Scientist: The target is a Peptidase_C39 like family protein from Eubacteriales.

Target sequence: MINASIKNLKLFEVIDETSTDTFYGGWQEWYSAWWKRLSGCGPTTVSNIMSYINRSCDRADLACAPFTKSDFQRLMEDVWEYVTPSVRGIPTTAALKKGAAGYIAAKNLNLTMEELDIPKSRLLRPDFIKLLEFIRQSLENDVPLAFLSLDKGQEELLDSWHWVTLVALEYAEDGTAAFADVADEGKLLHVDLKKWFDTTGLGGGFVRFVRQ

Starting minibinder: VRYFYSYVMEYLEKSDENNDDLIDFLEKFKKYMAKVNPSGPFTMEDMEKFLEENGSDSPVSQKFKSFLLRYFELLQ

Modelled complex:
Amino acid sequence: MINASIKNLKLFEVIDETSTDTFYGGWQEWYSAWWKRLSGCGPTTVSNIMSYINRSCDRADLACAPFTKSDFQRLMEDVWEYVTPSVRGIPTTAALKKGAAGYIAAKNLNLTMEELDIPKSRLLRPDFIKLLEFIRQSLENDVPLAFLSLDKGQEELLDSWHWVTLVALEYAEDGTAAFADVADEGKLLHVDLKKWFDTTGLGGGFVRFVRQ
Amino acid sequence: VRYFYSYVMEYLEKSDENNDDLIDFLEKFKKYMAKVNPSGPFTMEDMEKFLEENGSDSPVSQKFKSFLLRYFELLQ
Repeated sequence: MINASIKNLKLFEVIDETSTDTFYGGWQEWYSAWWKRLSGCGPTTVSNIMSYINRSCDRADLACAPFTKSDFQRLMEDVWEYVTPSVRGIPTTAALKKGAAGYIAAKNLNLTMEELDIPKSRLLRPDFIKLLEFIRQSLENDVPLAFLSLDKGQEELLDSWHWVTLVALEYAEDGTAAFADVADEGKLLHVDLKKWFDTTGLGGGFVRFVRQ
Repeated sequence: VRYFYSYVMEYLEKSDENNDDLIDFLEKFKKYMAKVNPSGPFTMEDMEKFLEENGSDSPVSQKFKSFLLRYFELLQ
């Protein structure tokens, strides 16, 4: 089994400063507006990735200090202004990339993005090994990925039409088994990525961020 | 049903007809709710007031009403 993950999961943790609760990434329920709470998985996922990239690069003092829920909520509201769901949410990798590109430009970040789509048509889907390599390369570069599941298939831990943040991958080199750790709703889930890939009816996609 | 966009997208996936008019109407409702009750949750009264202001007799308004009534049922 090959393993890849972000280097420091502690940088992914968010602490509620009013309690002892620790979360793995943010939670869309933290938005104050009702429609943001009901639609906010895309901008929450981008917030997870942006906070990790910022904390992992160059701030030893920030890397030691906990990232608070209050600060994360402010980040979520800032990201929302660029990665803004419609009533459909953020239904494609292209839509997520467009919003995130606006955020990257506004903050003068030195990042680019790449996507790998898993189309509805099984004939047009990339080889599973190519997907595993796409994910592994991002994790080895210490960057979590955005993962869109349009249809959970037989993987009950995932939601359909939903963005999550991928932080770890374990897989057989021949591609016969693969598991991903994803952050969703402030929790880590251990999902069977091979099962999702084989059984998803609508597919989805992945977006990786590349430091320049 | 936890997320509104999942309910919207499941409806669209199962539908054989064009729903651009419904989506436009839902976007108007979202803007309306952002003004009158940004913290939510929205209620039957909110929906009725929106329909009074935006027309209640059109085919799209009837589809919108049925769509939201179904969503309210799922929240129960």

Colleague: All structures and outcomes here are computed predictions, not measurements.

Scientist: Does the K30E variant lose or gain affinity relative to the starting design?

Colleague: It loses a great deal of predicted affinity, so the start remains our reference. Lys30, in binder helix 2, lies against the target's Trp35 and Val87 and hydrogen-bonds to its Pro85 backbone. Glutamate yields no reliable binding pose. A negative charge may be unwelcome beside these nonpolar side chains and backbone oxygens.

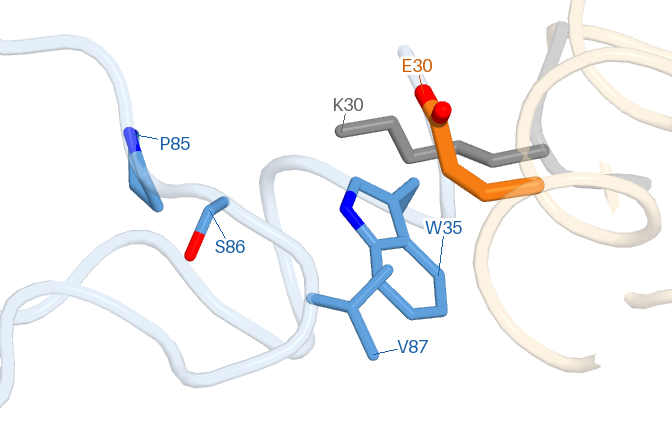
K30E beside target Trp35, Pro85, Ser86 and Val87, with the old side chain gray, the new one orange and target residues blue. Throughout, dashed lines are the polar contacts of just the one model drawn; the text counts only contacts that most of the models share.

Scientist: Could N37V give the binder a tighter hold?

Colleague: No, the predicted hold stays similar, and the reference stands. Binder loop residue Asn37 only grazes target Trp34, and valine makes no lasting contact. Binder Glu10 gains packing and a hydrogen bond with target Trp161, without net benefit.

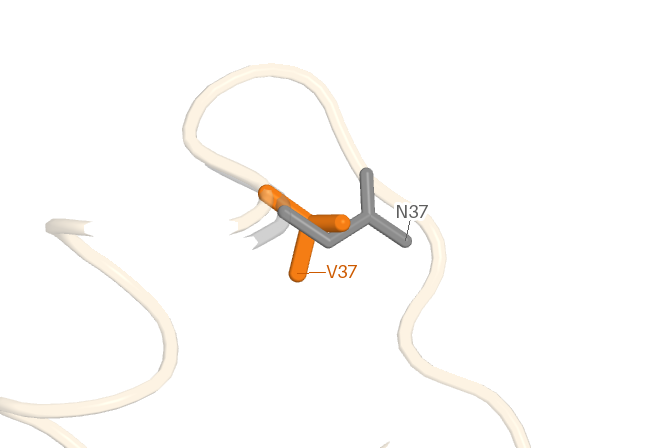
N37V, with no target residue close enough to draw.

Scientist: Would E10D be worth keeping?

Colleague: Yes, predicted binding improves, and this becomes the reference. In binder helix 1, Glu10 hardly meets target Trp161, whereas aspartate hydrogen-bonds to it. The shorter side chain may position its carboxylate better. The gain comes despite binder Tyr3 losing contact with target Leu38.

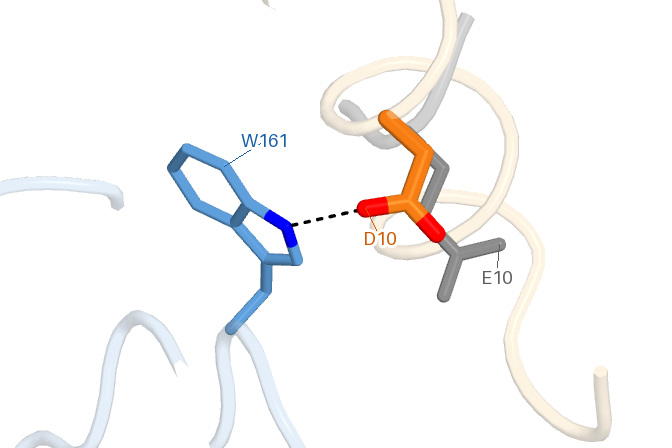
E10D beside target Trp161.

Scientist: What happens to predicted affinity with Y71F?

Colleague: It rises, so Phe71 joins Asp10 in the reference. Tyr71, in binder helix 4, merely brushes target Leu38, while phenylalanine packs against it. Removing the hydroxyl plausibly suits that nonpolar neighbour. Binder Tyr3 also regains target Leu38, and binder Lys30 picks up a hydrogen bond to the target's Pro85 backbone.

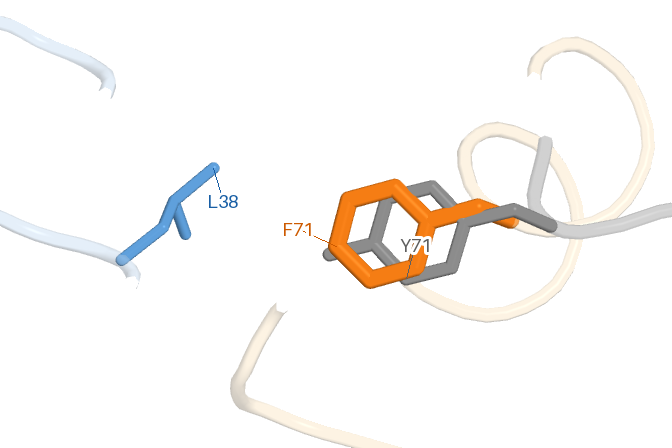
Y71F beside target Leu38.

Scientist: Is G40E harmful or helpful to the complex?

Colleague: Neither; it is predicted to be roughly neutral and isn't kept. This binder loop position only skims target Trp34 with either residue. Elsewhere, binder Phe72 settles against that tryptophan, while binder Tyr3 slips off target Leu38.

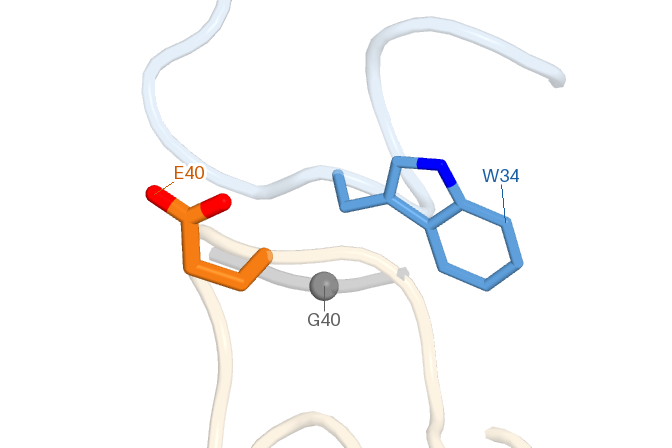
G40E beside target Trp34.

Scientist: Does R2K lose or gain affinity against the reference?

Colleague: Neither, by prediction, so Arg2 stays. Both residues form salt bridges from this binder loop to target Asp159 and Glu185, suggesting that positive charge matters more than the group carrying it.

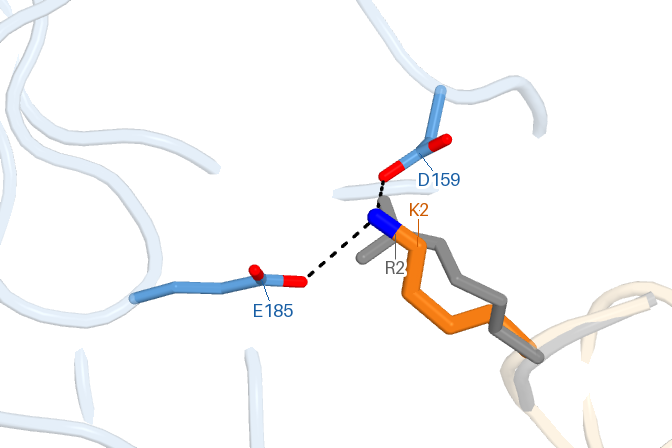
R2K beside target Asp159 and Glu185.

Scientist: Could D10L tighten the hold?

Colleague: No, the modelled hold is far looser, and Asp10 stays. Leucine's side chain cannot make the hydrogen bond to target Trp161 and scarcely touches the ring, so it apparently offers little packing in exchange.

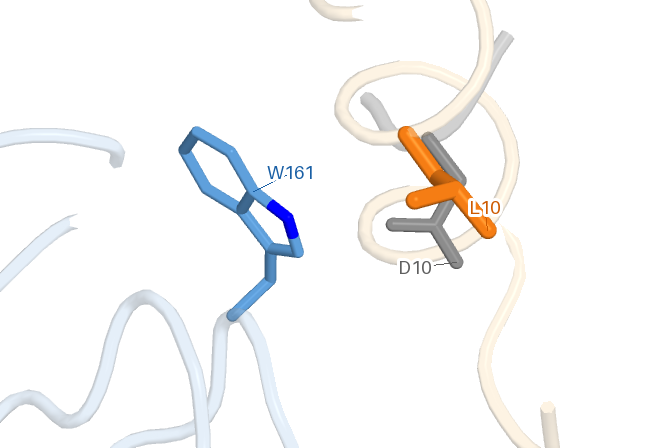
D10L beside target Trp161.

Scientist: If Y3Q were adopted, would it be worth keeping?

Colleague: No, predicted binding declines sharply. Binder loop residue Tyr3 nestles against target Gln28, Leu38 and His162 and hydrogen-bonds to target Glu185. Glutamine holds no stable contact, probably because it lacks the ring's breadth and reach. Its neighbours shift too: binder Phe4 loses its backbone hydrogen bond with target Leu38 and its contact with target Val87. New contacts, including binder Arg2 against target His162, don't compensate.

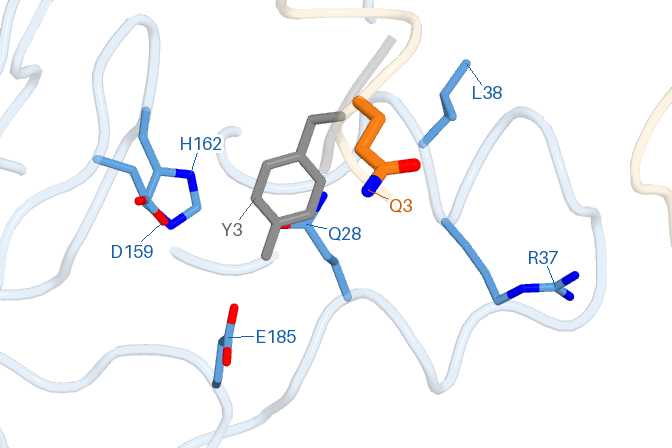
Y3Q among target Gln28, Leu38, His162 and Glu185.

Scientist: Describe the effect of K30P on predicted affinity.

Colleague: It holds steady, and the reference is unchanged. Proline keeps the packing against target Trp35 but drops the hydrogen bond to the target's Pro85 backbone. Around target Trp34, binder Met33 and Phe72 gain contact as Pro41 loses it. Proline often disturbs helices, yet is tolerated here, which suggests lysine's charge is dispensable.

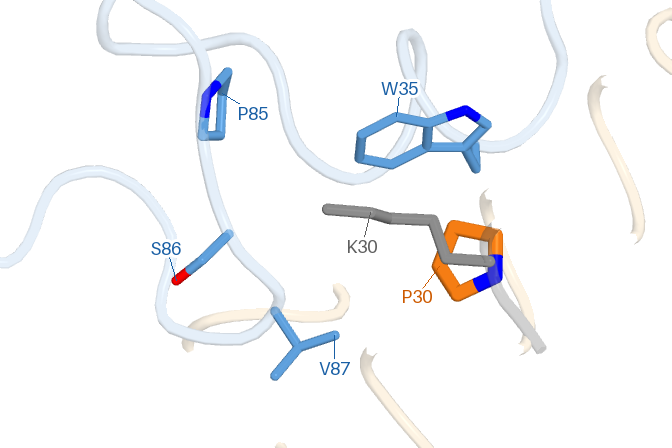
K30P beside target Trp35, Pro85, Ser86 and Val87.

Scientist: Does S39A harm or help the complex?

Colleague: It is about neutral in the predictions and isn't carried forward. This binder loop residue hydrogen-bonds to target Arg37 through its backbone, which alanine can do as well.

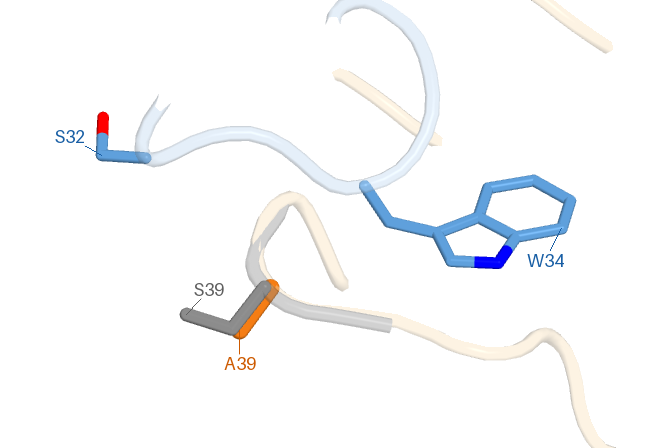
S39A beside target Ser32 and Trp34.

Scientist: Is affinity lost or gained with Y5W?

Colleague: Neither is predicted, so Tyr5 stays in binder helix 1. Tyrosine contacts target Leu38, Ser39, Cys41, Arg88, Gly89 and Trp161, and hydrogen-bonds to target His162. Tryptophan gives up the target's Leu38 and His162 but reaches its Ile90 and Pro91 and bonds to its Trp161 backbone. Binder Phe4 gains packing with target Leu38, while binder Asp10 loses its hydrogen bond. These exchanges seem to cancel.

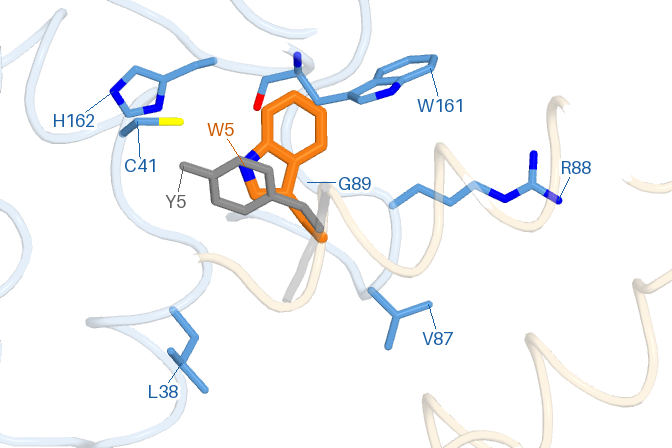
Y5W among target Leu38, Cys41, Arg88, Gly89, Trp161 and His162.

Scientist: Could F71L give a tighter hold?

Colleague: No, a looser hold is predicted, so Phe71 remains. Leucine fails to maintain the contact with target Leu38. Being hydrophobic apparently isn't enough here without the ring's reach.

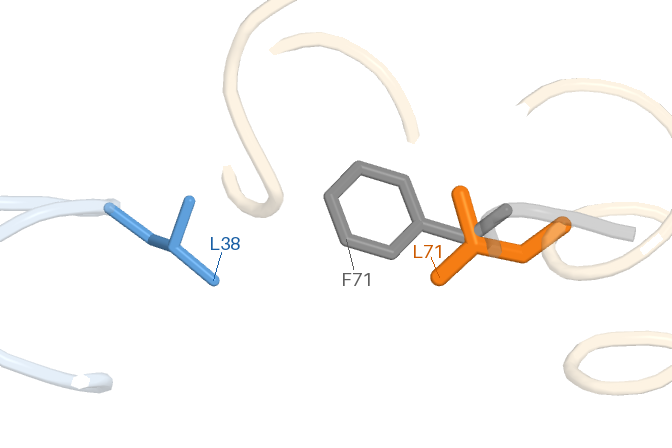
F71L beside target Leu38.

Scientist: Would Y3V be worth adopting?

Colleague: No, computed binding declines steeply. Valine loses tyrosine's packing and its hydrogen bond to target Glu185. Binder Phe4 again loses its backbone bond with target Leu38, though it now packs there, and binder Tyr5 leaves that leucine. With both polar and nonpolar replacements failing, tyrosine's size and hydroxyl may be what anchors this stretch.

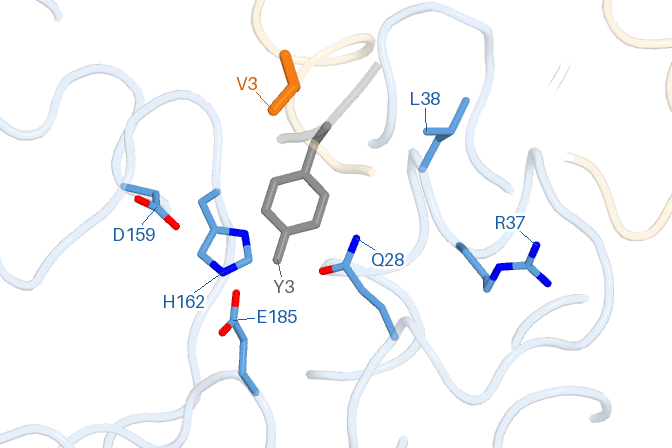
Y3V among target Gln28, Leu38, His162 and Glu185.

Scientist: How does predicted affinity respond to K30Q?

Colleague: It rises, and Gln30 enters the reference alongside Asp10 and Phe71. Lysine rests against target Trp35 and bonds to the target's Pro85 backbone. Glutamine instead hydrogen-bonds to Trp35 while packing against both it and target Val87. A neutral amide seems to suit this spot, offering glutamate's length without its charge.

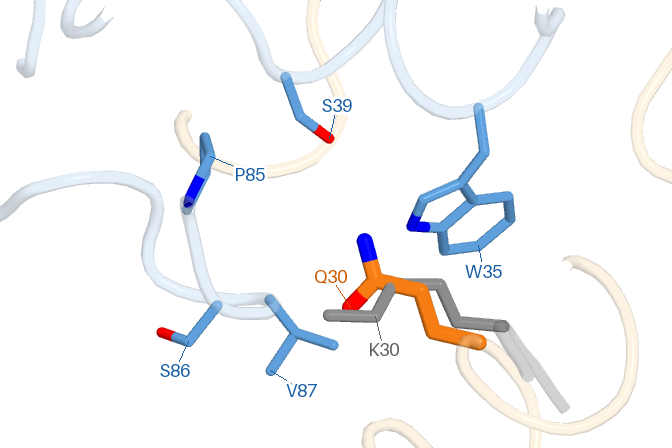
K30Q beside target Trp35, Pro85 and Val87.

Scientist: Is D10F harmful or helpful?

Colleague: Very harmful, by prediction, so Asp10 stays. Phenylalanine trades the hydrogen bond to target Trp161 for a glancing touch. As with leucine, a hydrophobic side chain near a tryptophan doesn't guarantee useful packing.

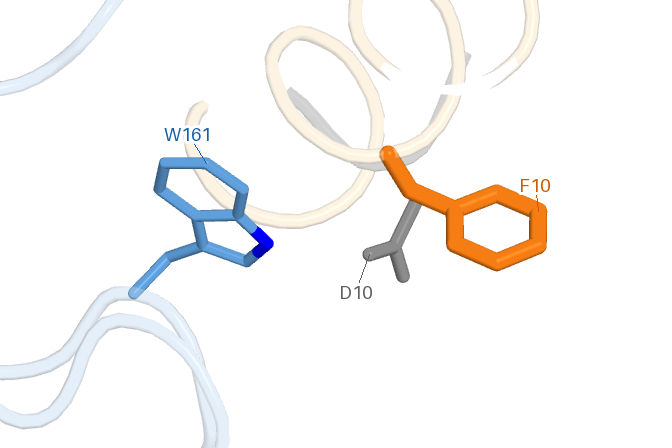
D10F beside target Trp161.

Scientist: Does the N37T variant lose or gain affinity?

Colleague: It loses heavily in predicted affinity and is set aside. Binder Asn37 has no stable target contact in the reference, and threonine just grazes target Ala33. Further off, binder Tyr5 loses target Leu38 and its bond to target His162, and binder Phe4 leaves target Val87, although binder Tyr3 and Gln30 gain contacts. Those losses may matter, but the local contacts don't explain why threonine is costly when valine was tolerated in the starting design.

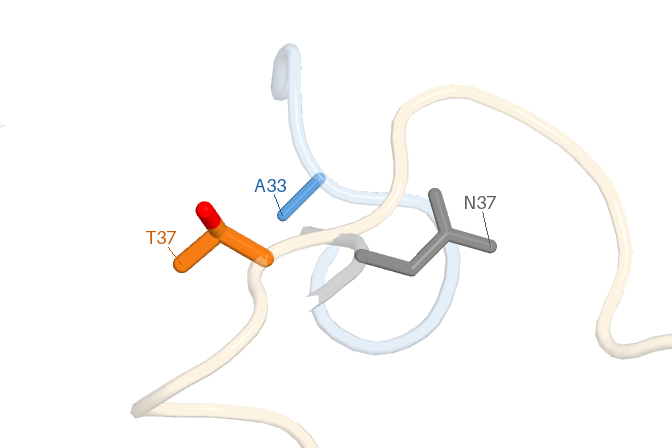
N37T near target Ala33, with the old binder laid onto the new pose.

Scientist: Could Y5P strengthen the hold?

Colleague: No, the predicted hold stays similar, and Tyr5 is retained. Proline still meets target Ser39, Arg88 and Gly89, but gives up the target's Leu38, Cys41, Trp161 and His162. The contacts don't explain why that costs so little.

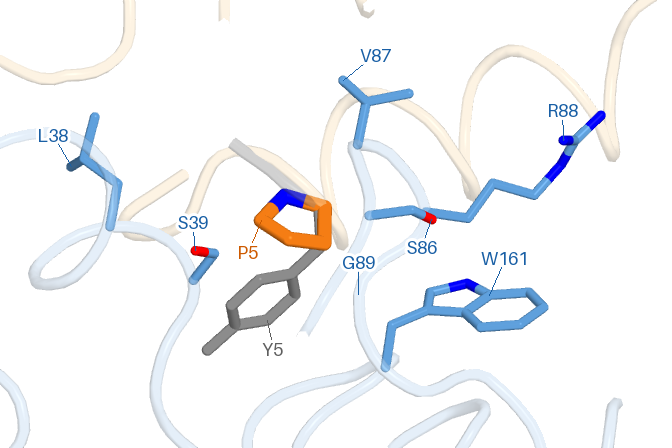
Y5P among target Leu38, Ser39, Arg88, Gly89 and Trp161.

Scientist: Which design comes out best overall?

Colleague: The one carrying E10D, Y71F and K30Q. It is predicted to bind far better than the start, with a confidently modelled interface.

Final sequence: VRYFYSYVMDYLEKSDENNDDLIDFLEKFQKYMAKVNPSGPFTMEDMEKFLEENGSDSPVSQKFKSFLLRFFELLQ

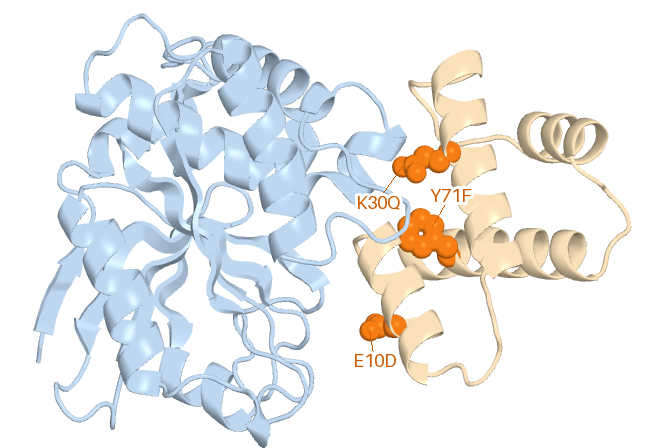
The final complex, with the target pale blue, the binder pale orange and the side chains changed by E10D, K30Q and Y71F as orange spheres.

Scientist: What does this target want from a binder?

Colleague: The predictions favor tyrosine at binder position 3, against target Gln28, Leu38, His162 and Glu185. They favor a short hydrogen-bonding aspartate at 10 for target Trp161, a neutral glutamine at 30 for target Trp35 and Val87, and phenylalanine at 71 for target Leu38. Either arginine or lysine serves at 2, opposite target Asp159 and Glu185. Binder position 5 accepts tryptophan or proline despite its broad contacts, and the changes at 39 and 40 make little difference.

The final model also places binder Phe4, Val8, Ile23 and Leu26 around target Val87, and binder Pro41, Phe42 and Phe72 against target Trp34, though no variant tests those positions. In the binder, the predictions argue against glutamine or valine at 3, bulky hydrophobic residues at 10, glutamate at 30, threonine at 37 and leucine at 71.